The target is an ArsR/SmtB family transcription factor from Brevibacterium.

Target sequence: MLSEPPSATTKAGLMPTDEWLHSVRSLTSSKERLIIMQFLSQQDAGVFSSTIAEKTGIKATTLSRMLRDLEDLGFIHGDLAPTERRGRAVRYTLNPARIRTVLKDTAKHLNVKL

Starting nanobody, numbered sequentially along its chain: QVQLQESGGGLVQAGGSLRLSCAGSGRFLSKYSVAWFRQAPGKEREFVSSINKYGGFTVYRDSVKGRFTIARDNAANAVYLQMNSLKPEDTAVYYCAARSNGYEYSYWGQGTQVTVSS

Backbone model:
């Protein structure tokens, strides 16, 4: 084929199956993750982890690991780059664009119209 | 828009290793999720591995898990695929691709040939 093959993109405009499976499983993998994301969805501004712990009841050590995982997956955003966090508090917000992408792609993979 | 160029392909004996590089230009690759795909003659292009733009989280197709490692180097504006324990079935043209906010990979390199002899 010439310089711009039509199949260069993923088939049928879908996220690759392995990438999709990981993303949807990660979004829904635990009750605590969903509770954190639901709480953040109700906030007008970024929220410190101490406030998240207080309002959700999730223990600080568990919360710290979950926030790192959620941020690495792109479901939440911290207002400081990882390299700038030493000795500084981070505000977290939900990343609805990333979540929307996973949900839309899931609907496409399941042949369900949103 | 980002331009992508693969390098590092070649001929290697089974059990050997290669490292592929995906160099970005025009834009920073740190703003993109980057994936490697491959295509053997007569077969459809298939996903190999990806690294997301948020925290560097990685995904692998099952047949390469434990043998291939994807890594991002933002200072070099590059993404690498370290391929170990190569098998003849890994023979293909390898493409790097990038996507920003959607689910479709819209930016593609020209590909680099990997040939694994038995």

All structures and binding effects described here are computed rather than measured.

## Variant 1

What happens when the binder takes F57L in CDR2, with R99M and E104Y in CDR3?

Result: Predicted binding is greatly reduced, and the starting design remains the current lead. In that design, binder F57 rests against target H22 and L73, R99 forms a salt bridge with target E19, and E104 touches target G13. The variant cannot be placed reliably. Methionine cannot keep the salt bridge, which is a plausible cause, though the mutations are not tested separately.

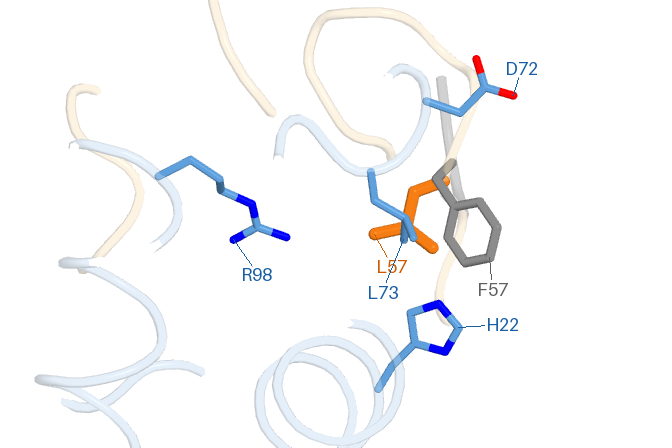
F57L on the earlier pose near target H22, D72, L73 and R98, with the old side chain gray, the new one orange and target residues blue. Throughout, dashed lines are the polar contacts of just the one model drawn; the text follows the consensus of the predictions, so the two can differ.

## Variant 2

How does the binder fare with V59Y in CDR2, plus N101V and E104T in CDR3?

Result: Predicted binding is essentially unchanged, so the current lead stays. The pose, however, is different. Binder V59 lies against target D18, E19 and H22, whereas Y59 meets target D79, L80 and A81 and hydrogen-bonds to the G78 backbone. Binder position 101 trades a backbone hydrogen bond with target T101 for a glancing contact with D72, and position 104 loses target G13. The new contacts may roughly offset the lost ones.

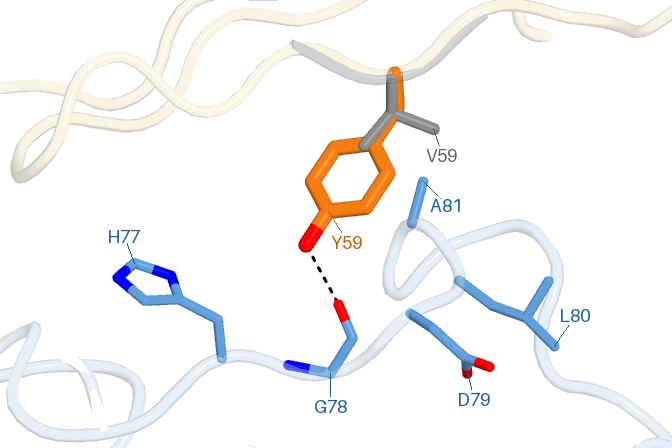
V59Y near target H77 through A81, with the old binder overlaid on the new pose.

## Variant 3

What follows from S50D and N52I in CDR2, combined with E104F in CDR3?

Result: The calculation strongly disfavors this variant and finds no dependable pose. In the current lead, binder S50 hydrogen-bonds to target E19, N52 bonds to the backbone of target D72, and E104 touches target G13. Aspartate would put a negative charge beside E19, and the isoleucine side chain cannot hydrogen-bond. Either could contribute.

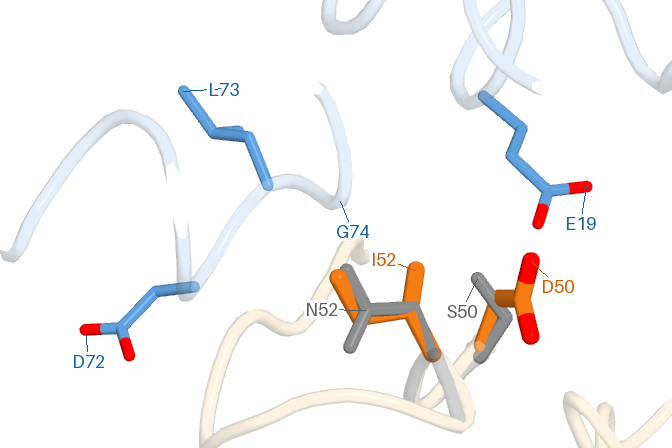
N52I and S50D on the earlier pose, near target E19, D72, L73 and G74.

## Variant 4

What does the CDR2 mutation F57K do on its own?

Result: It is expected to enhance affinity greatly, and this variant becomes the current lead. Where phenylalanine lies against target H22 and L73, lysine forms a salt bridge with target D69 and rests along D72 and L73. Lysine probably suits this acidic helix because its hydrocarbon stem can cover the leucine while its charged tip reaches an aspartate. A close approach of like charges, binder R99 and target R98, also disappears and may add to the gain.

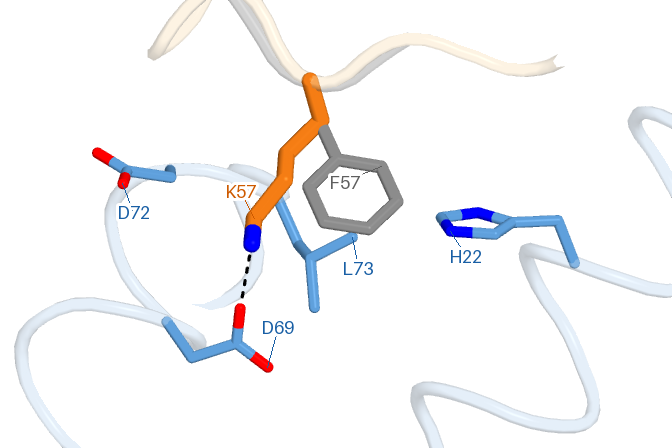
F57K beside target H22, D69, D72 and L73.

## Variant 5

How does K57P, at the same CDR2 position, compare with the current lead?

Result: Predicted binding falls sharply, and lysine is retained. No trustworthy pose emerges. Proline cannot reproduce the salt bridge to target D69 and has less reach toward D72 and L73. Its ring also restricts the backbone, which might distort the binder's loop.

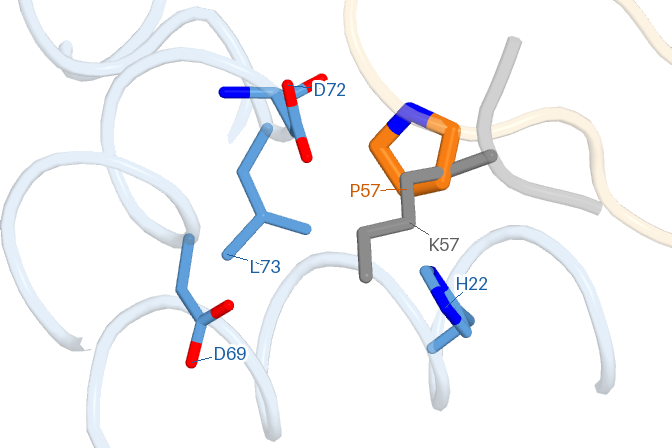
K57P beside target H22, D69, D72 and L73.

## Variant 6

What is the effect of Y54S in CDR2, together with R99Q and E104N in CDR3?

Result: The combination is expected to reduce affinity greatly, and its placement is uncertain. In the current lead, binder Y54 covers target L73, G74 and R98, R99 pairs with target E19, and E104 touches target G13. Serine removes a broad aromatic surface, and glutamine removes a positive charge. Both replacements of R99 so far fare poorly, but each comes with other mutations.

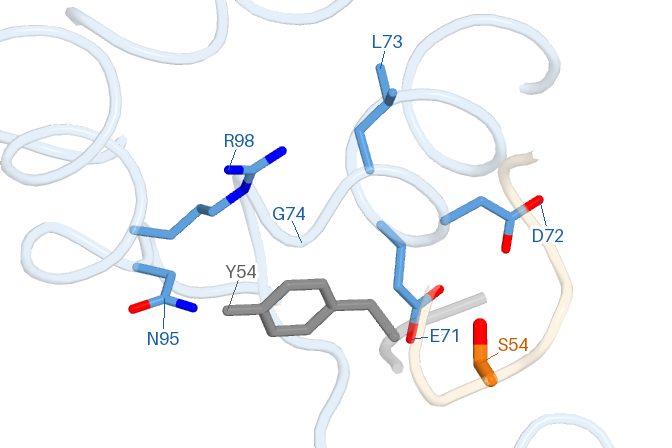
Y54S on the earlier pose, near target E71 through G74, N95 and R98.

## Variant 7

What happens with the single CDR3 mutation Y105R?

Result: It is strongly disfavored by the calculation, with no convincing pose. Binder Y105 lies against target P16 and E19 and hydrogen-bonds to E19. Arginine might seem a natural partner for glutamate, but binder R99 already fills that role. The site probably depends on tyrosine's shape and the placement of its hydroxyl.

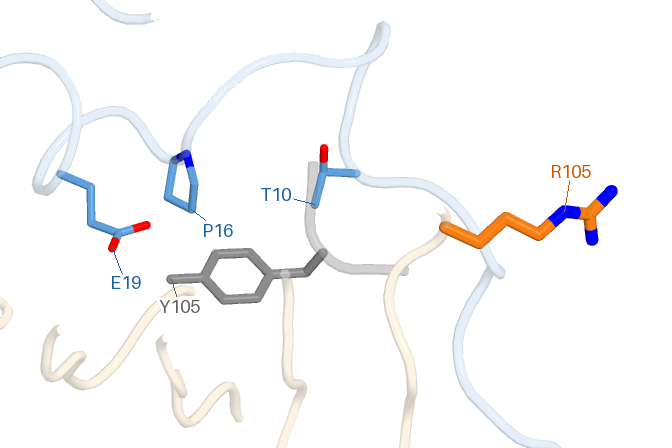
Y105R on the earlier pose, near target T10, P16 and E19.

## Variant 8

How does the binder respond to S50D, G55T and K57R, all in CDR2?

Result: Predicted binding is much weaker, and the pose is unresolved. In the current lead, binder S50 hydrogen-bonds to target E19, G55 bonds backbone to backbone with target D72, and K57 pairs with target D69. Aspartate could repel E19, and branched threonine could disturb a backbone shape that glycine allows. Arginine preserves the positive charge, but its own effect cannot be separated out.

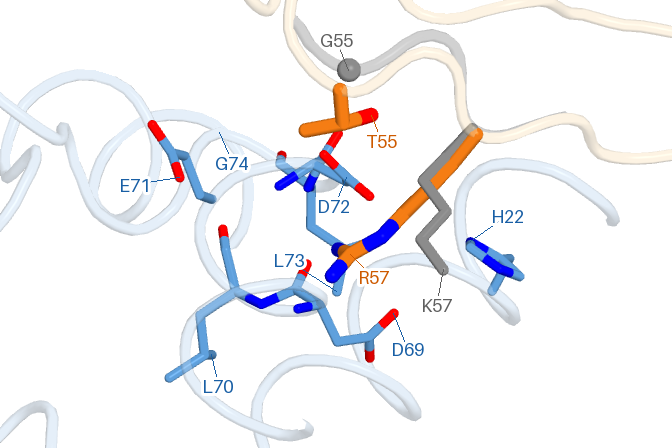
K57R and G55T on the earlier pose, near target H22 and D69 through G74.

## Variant 9

What comes of F28A and S33N in CDR1, with S106D in CDR3?

Result: Predicted binding is improved, and all three mutations join K57 in the current lead. None of these positions makes a persistent contact with the target before or after, so the contacts do not explain the gain. An indirect effect on loop shape is possible, and no single mutation can take the credit.

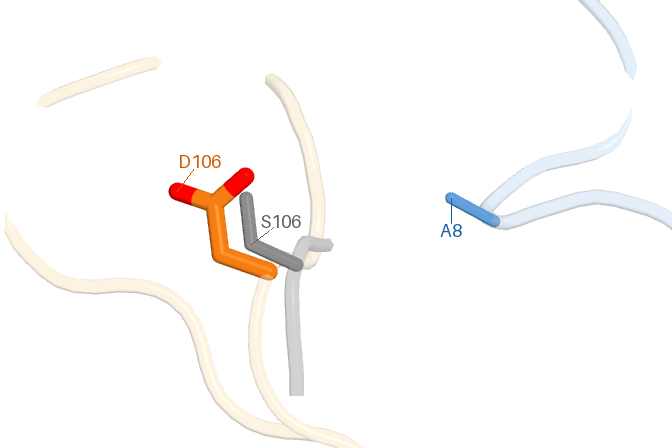
S106D shown with target A8.

## Variant 10

What happens when G55V in CDR2 accompanies N101Y and Y103E in CDR3?

Result: A large loss of affinity is expected, and no reliable pose is found. In the current lead, binder Y103 nestles among target G13, L14, M15, T101, D105 and K108. The backbones of binder G55 and N101 hydrogen-bond to target D72 and T101, respectively. Glutamate would replace a well-packed ring with a negative charge near target D105, while the other, bulkier replacements might disturb the backbone bonds.

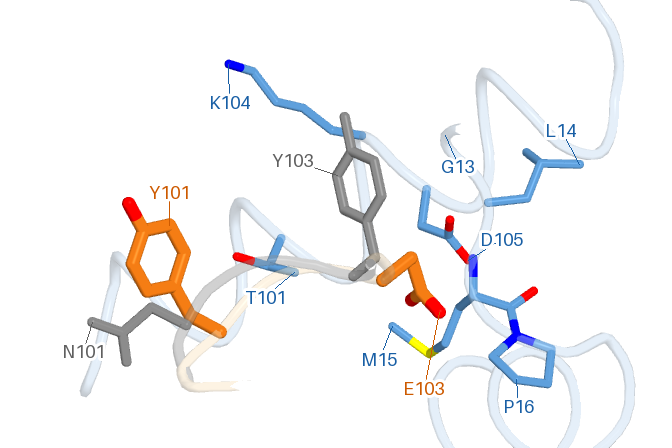
Y103E and N101Y on the earlier pose, near target G13 through P16, T101, K104 and D105.

## Variant 11

How do G56S in CDR2 and Y103R and Y105D in CDR3 fare together?

Result: The calculation heavily disfavors them and leaves the binder's position in doubt. Binder G56 has no lasting target contact in the current lead, whereas the two tyrosines together cover the target loop from G13 to P16. Losing both rings is a likely cost, and aspartate at binder position 105 could also repel target E19.

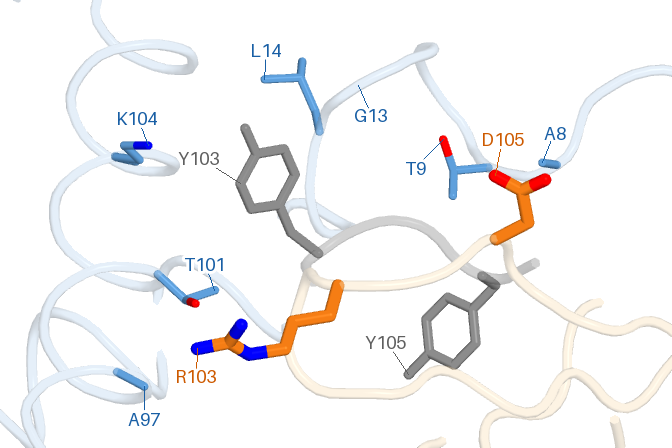
Y103R and Y105D on the earlier pose, with target A8, T9, G13, L14, A97, T101 and K104.

## Variant 12

What about G56E in CDR2, with Y103K and E104L in CDR3?

Result: Predicted binding is greatly reduced. Binder K103 keeps none of the tyrosine's contacts, and N101 loses its backbone hydrogen bond to target T101. Binder L104 still touches target G13 but lacks the hydrogen bond that E104 makes to that backbone in the current lead. Position 56 remains without a stable contact. The losses cluster in CDR3, suggesting that Y103 may help seat this loop, although its role is not isolated.

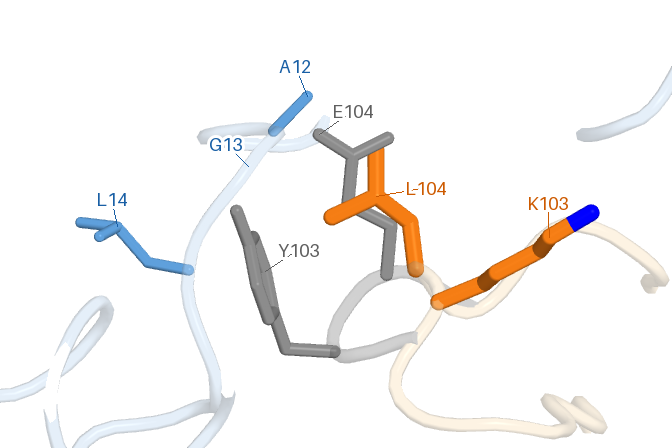
Y103K and E104L near target A12, G13 and L14, with the old binder overlaid on the new pose.

## Variant 13

What do the CDR2 mutations N52M, Y54W and K57H do?

Result: They are expected to reduce affinity, and the pose shifts. Binder M52 lies against target E19 and H22, giving up the hydrogen bond to the D72 backbone. Binder W54 keeps the tyrosine's partners, while H57 exchanges the salt bridge with target D69 for a hydrogen bond to H22.

Elsewhere, binder R99 gains contact with target M15, and Y103 gains hydrogen bonds to target M15 and H109. In the framework, F37 loses target P16, and F47 loses target D18 and E19. The new contacts apparently fail to repay these losses.

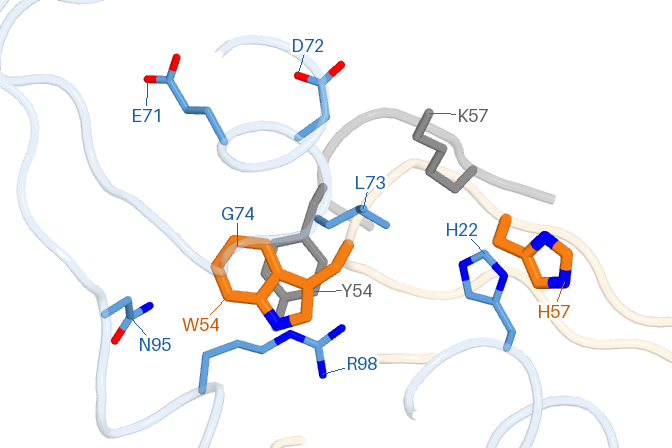
Y54W and K57H near target H22, E71 through G74, N95 and R98.

## Variant 14

What is the effect of Y105F alone in CDR3?

Result: Predicted binding drops steeply, with no dependable pose. Phenylalanine retains the ring that lies against target P16 and E19 in the current lead, but lacks the hydroxyl. Since nothing else changes, the hydrogen bond to E19 appears important. Together with Y105R, this suggests that neither a ring nor a hydrogen-bond donor suffices alone.

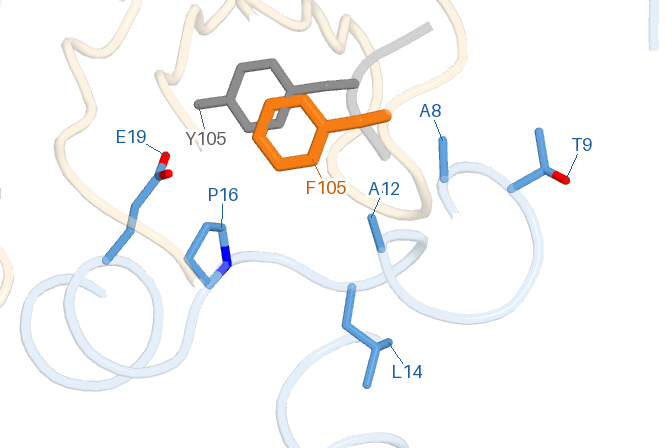
Y105F with target A8, T9, A12, L14, P16 and E19.

## Variant 15

How does S50K in CDR2 perform alongside Y103Q and E104W in CDR3?

Result: This variant is strongly disfavored by the calculation and cannot be positioned with confidence. Lysine complements the charge of target E19 but may be too long for the space where binder S50 bonds to it. Glutamine lacks the broad face of binder Y103, and tryptophan may disrupt the bond from E104 to the target G13 backbone. Any of these could contribute.

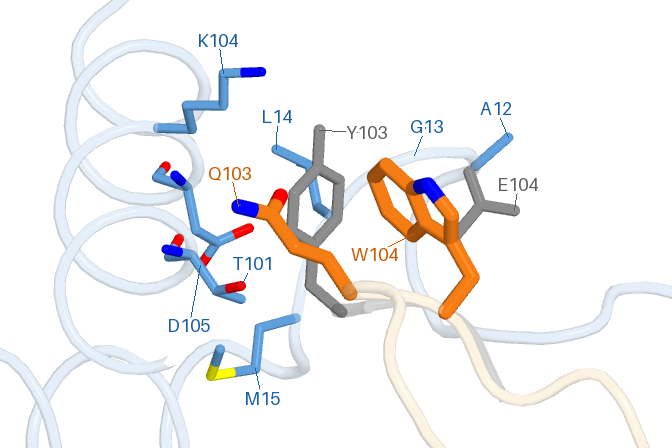
Y103Q and E104W on the earlier pose, near target A12 through M15, T101, K104 and D105.

## Variant 16

What follows from G55E and K57P in CDR2, plus N101S in CDR3?

Result: Affinity is expected to be far lower, and no credible pose emerges. K57P removes the charge that pairs with target D69 and is already strongly disfavored alone. The variant therefore says little about whether binder E55 and S101 could preserve the backbone hydrogen bonds to target D72 and T101.

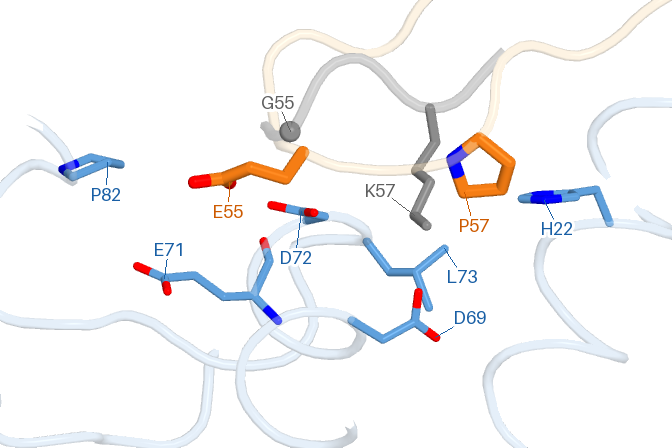
G55E and K57P on the earlier pose, near target H22, D69, E71, D72, L73 and P82.

## Variant 17

What happens with the adjacent CDR2 mutations Y54F, G55N and G56F?

Result: Predicted binding is greatly reduced, the pose is uncertain, and the current lead stands. Phenylalanine retains the ring that binder Y54 presents to target L73, G74 and R98, though not its hydroxyl. Replacing both glycines may restrict the turn that brings binder position 55 to the target D72 backbone, but the individual effects are unknown.

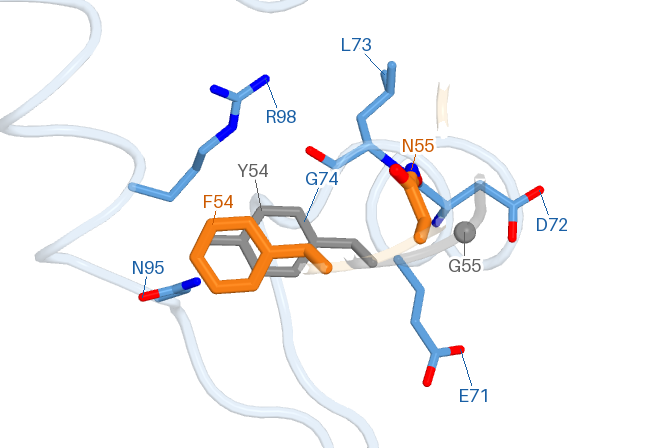
Y54F and G55N near target E71 through G74, N95 and R98.

## What the predictions favor

The best design is variant 9, which carries F28A, S33N, F57K and S106D. Its predicted binding is far better than that of the starting design, and its interface is modelled with moderate confidence.

Final sequence: QVQLQESGGGLVQAGGSLRLSCAGSGRALSKYNVAWFRQAPGKEREFVSSINKYGGKTVYRDSVKGRFTIARDNAANAVYLQMNSLKPEDTAVYYCAARSNGYEYDYWGQGTQVTVSS

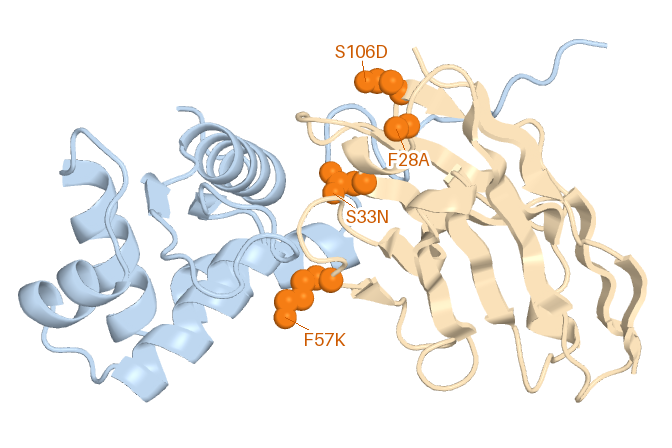
The final complex, with the target pale blue, the binder pale orange and side chains that differ from the start as orange spheres.

The clearest preferences come from single mutations. The predictions favor lysine at binder position 57, pairing with target D69 while lying along D72 and L73. They also favor tyrosine at binder position 105, with its ring against target P16 and a hydrogen bond to E19.

Evidence from combined mutations is less specific. It supports keeping small, polar S50 and positive R99 around target E19, and aromatic Y54 and Y103 as broad packing surfaces. It also supports binder N52 and flexible G55, which hold the target D72 backbone. Framework F37 and F47 add packing around target P16 but are never varied. Binder A28, N33 and D106 are favored as a group, for reasons the contacts do not reveal.

The predictions argue against proline at binder position 57 and against replacing Y105, even with phenylalanine. More tentatively, they disfavor acidic side chains facing target E19, loss of the charge at binder position 99, larger residues at 55, and nonaromatic polar or charged replacements for Y103.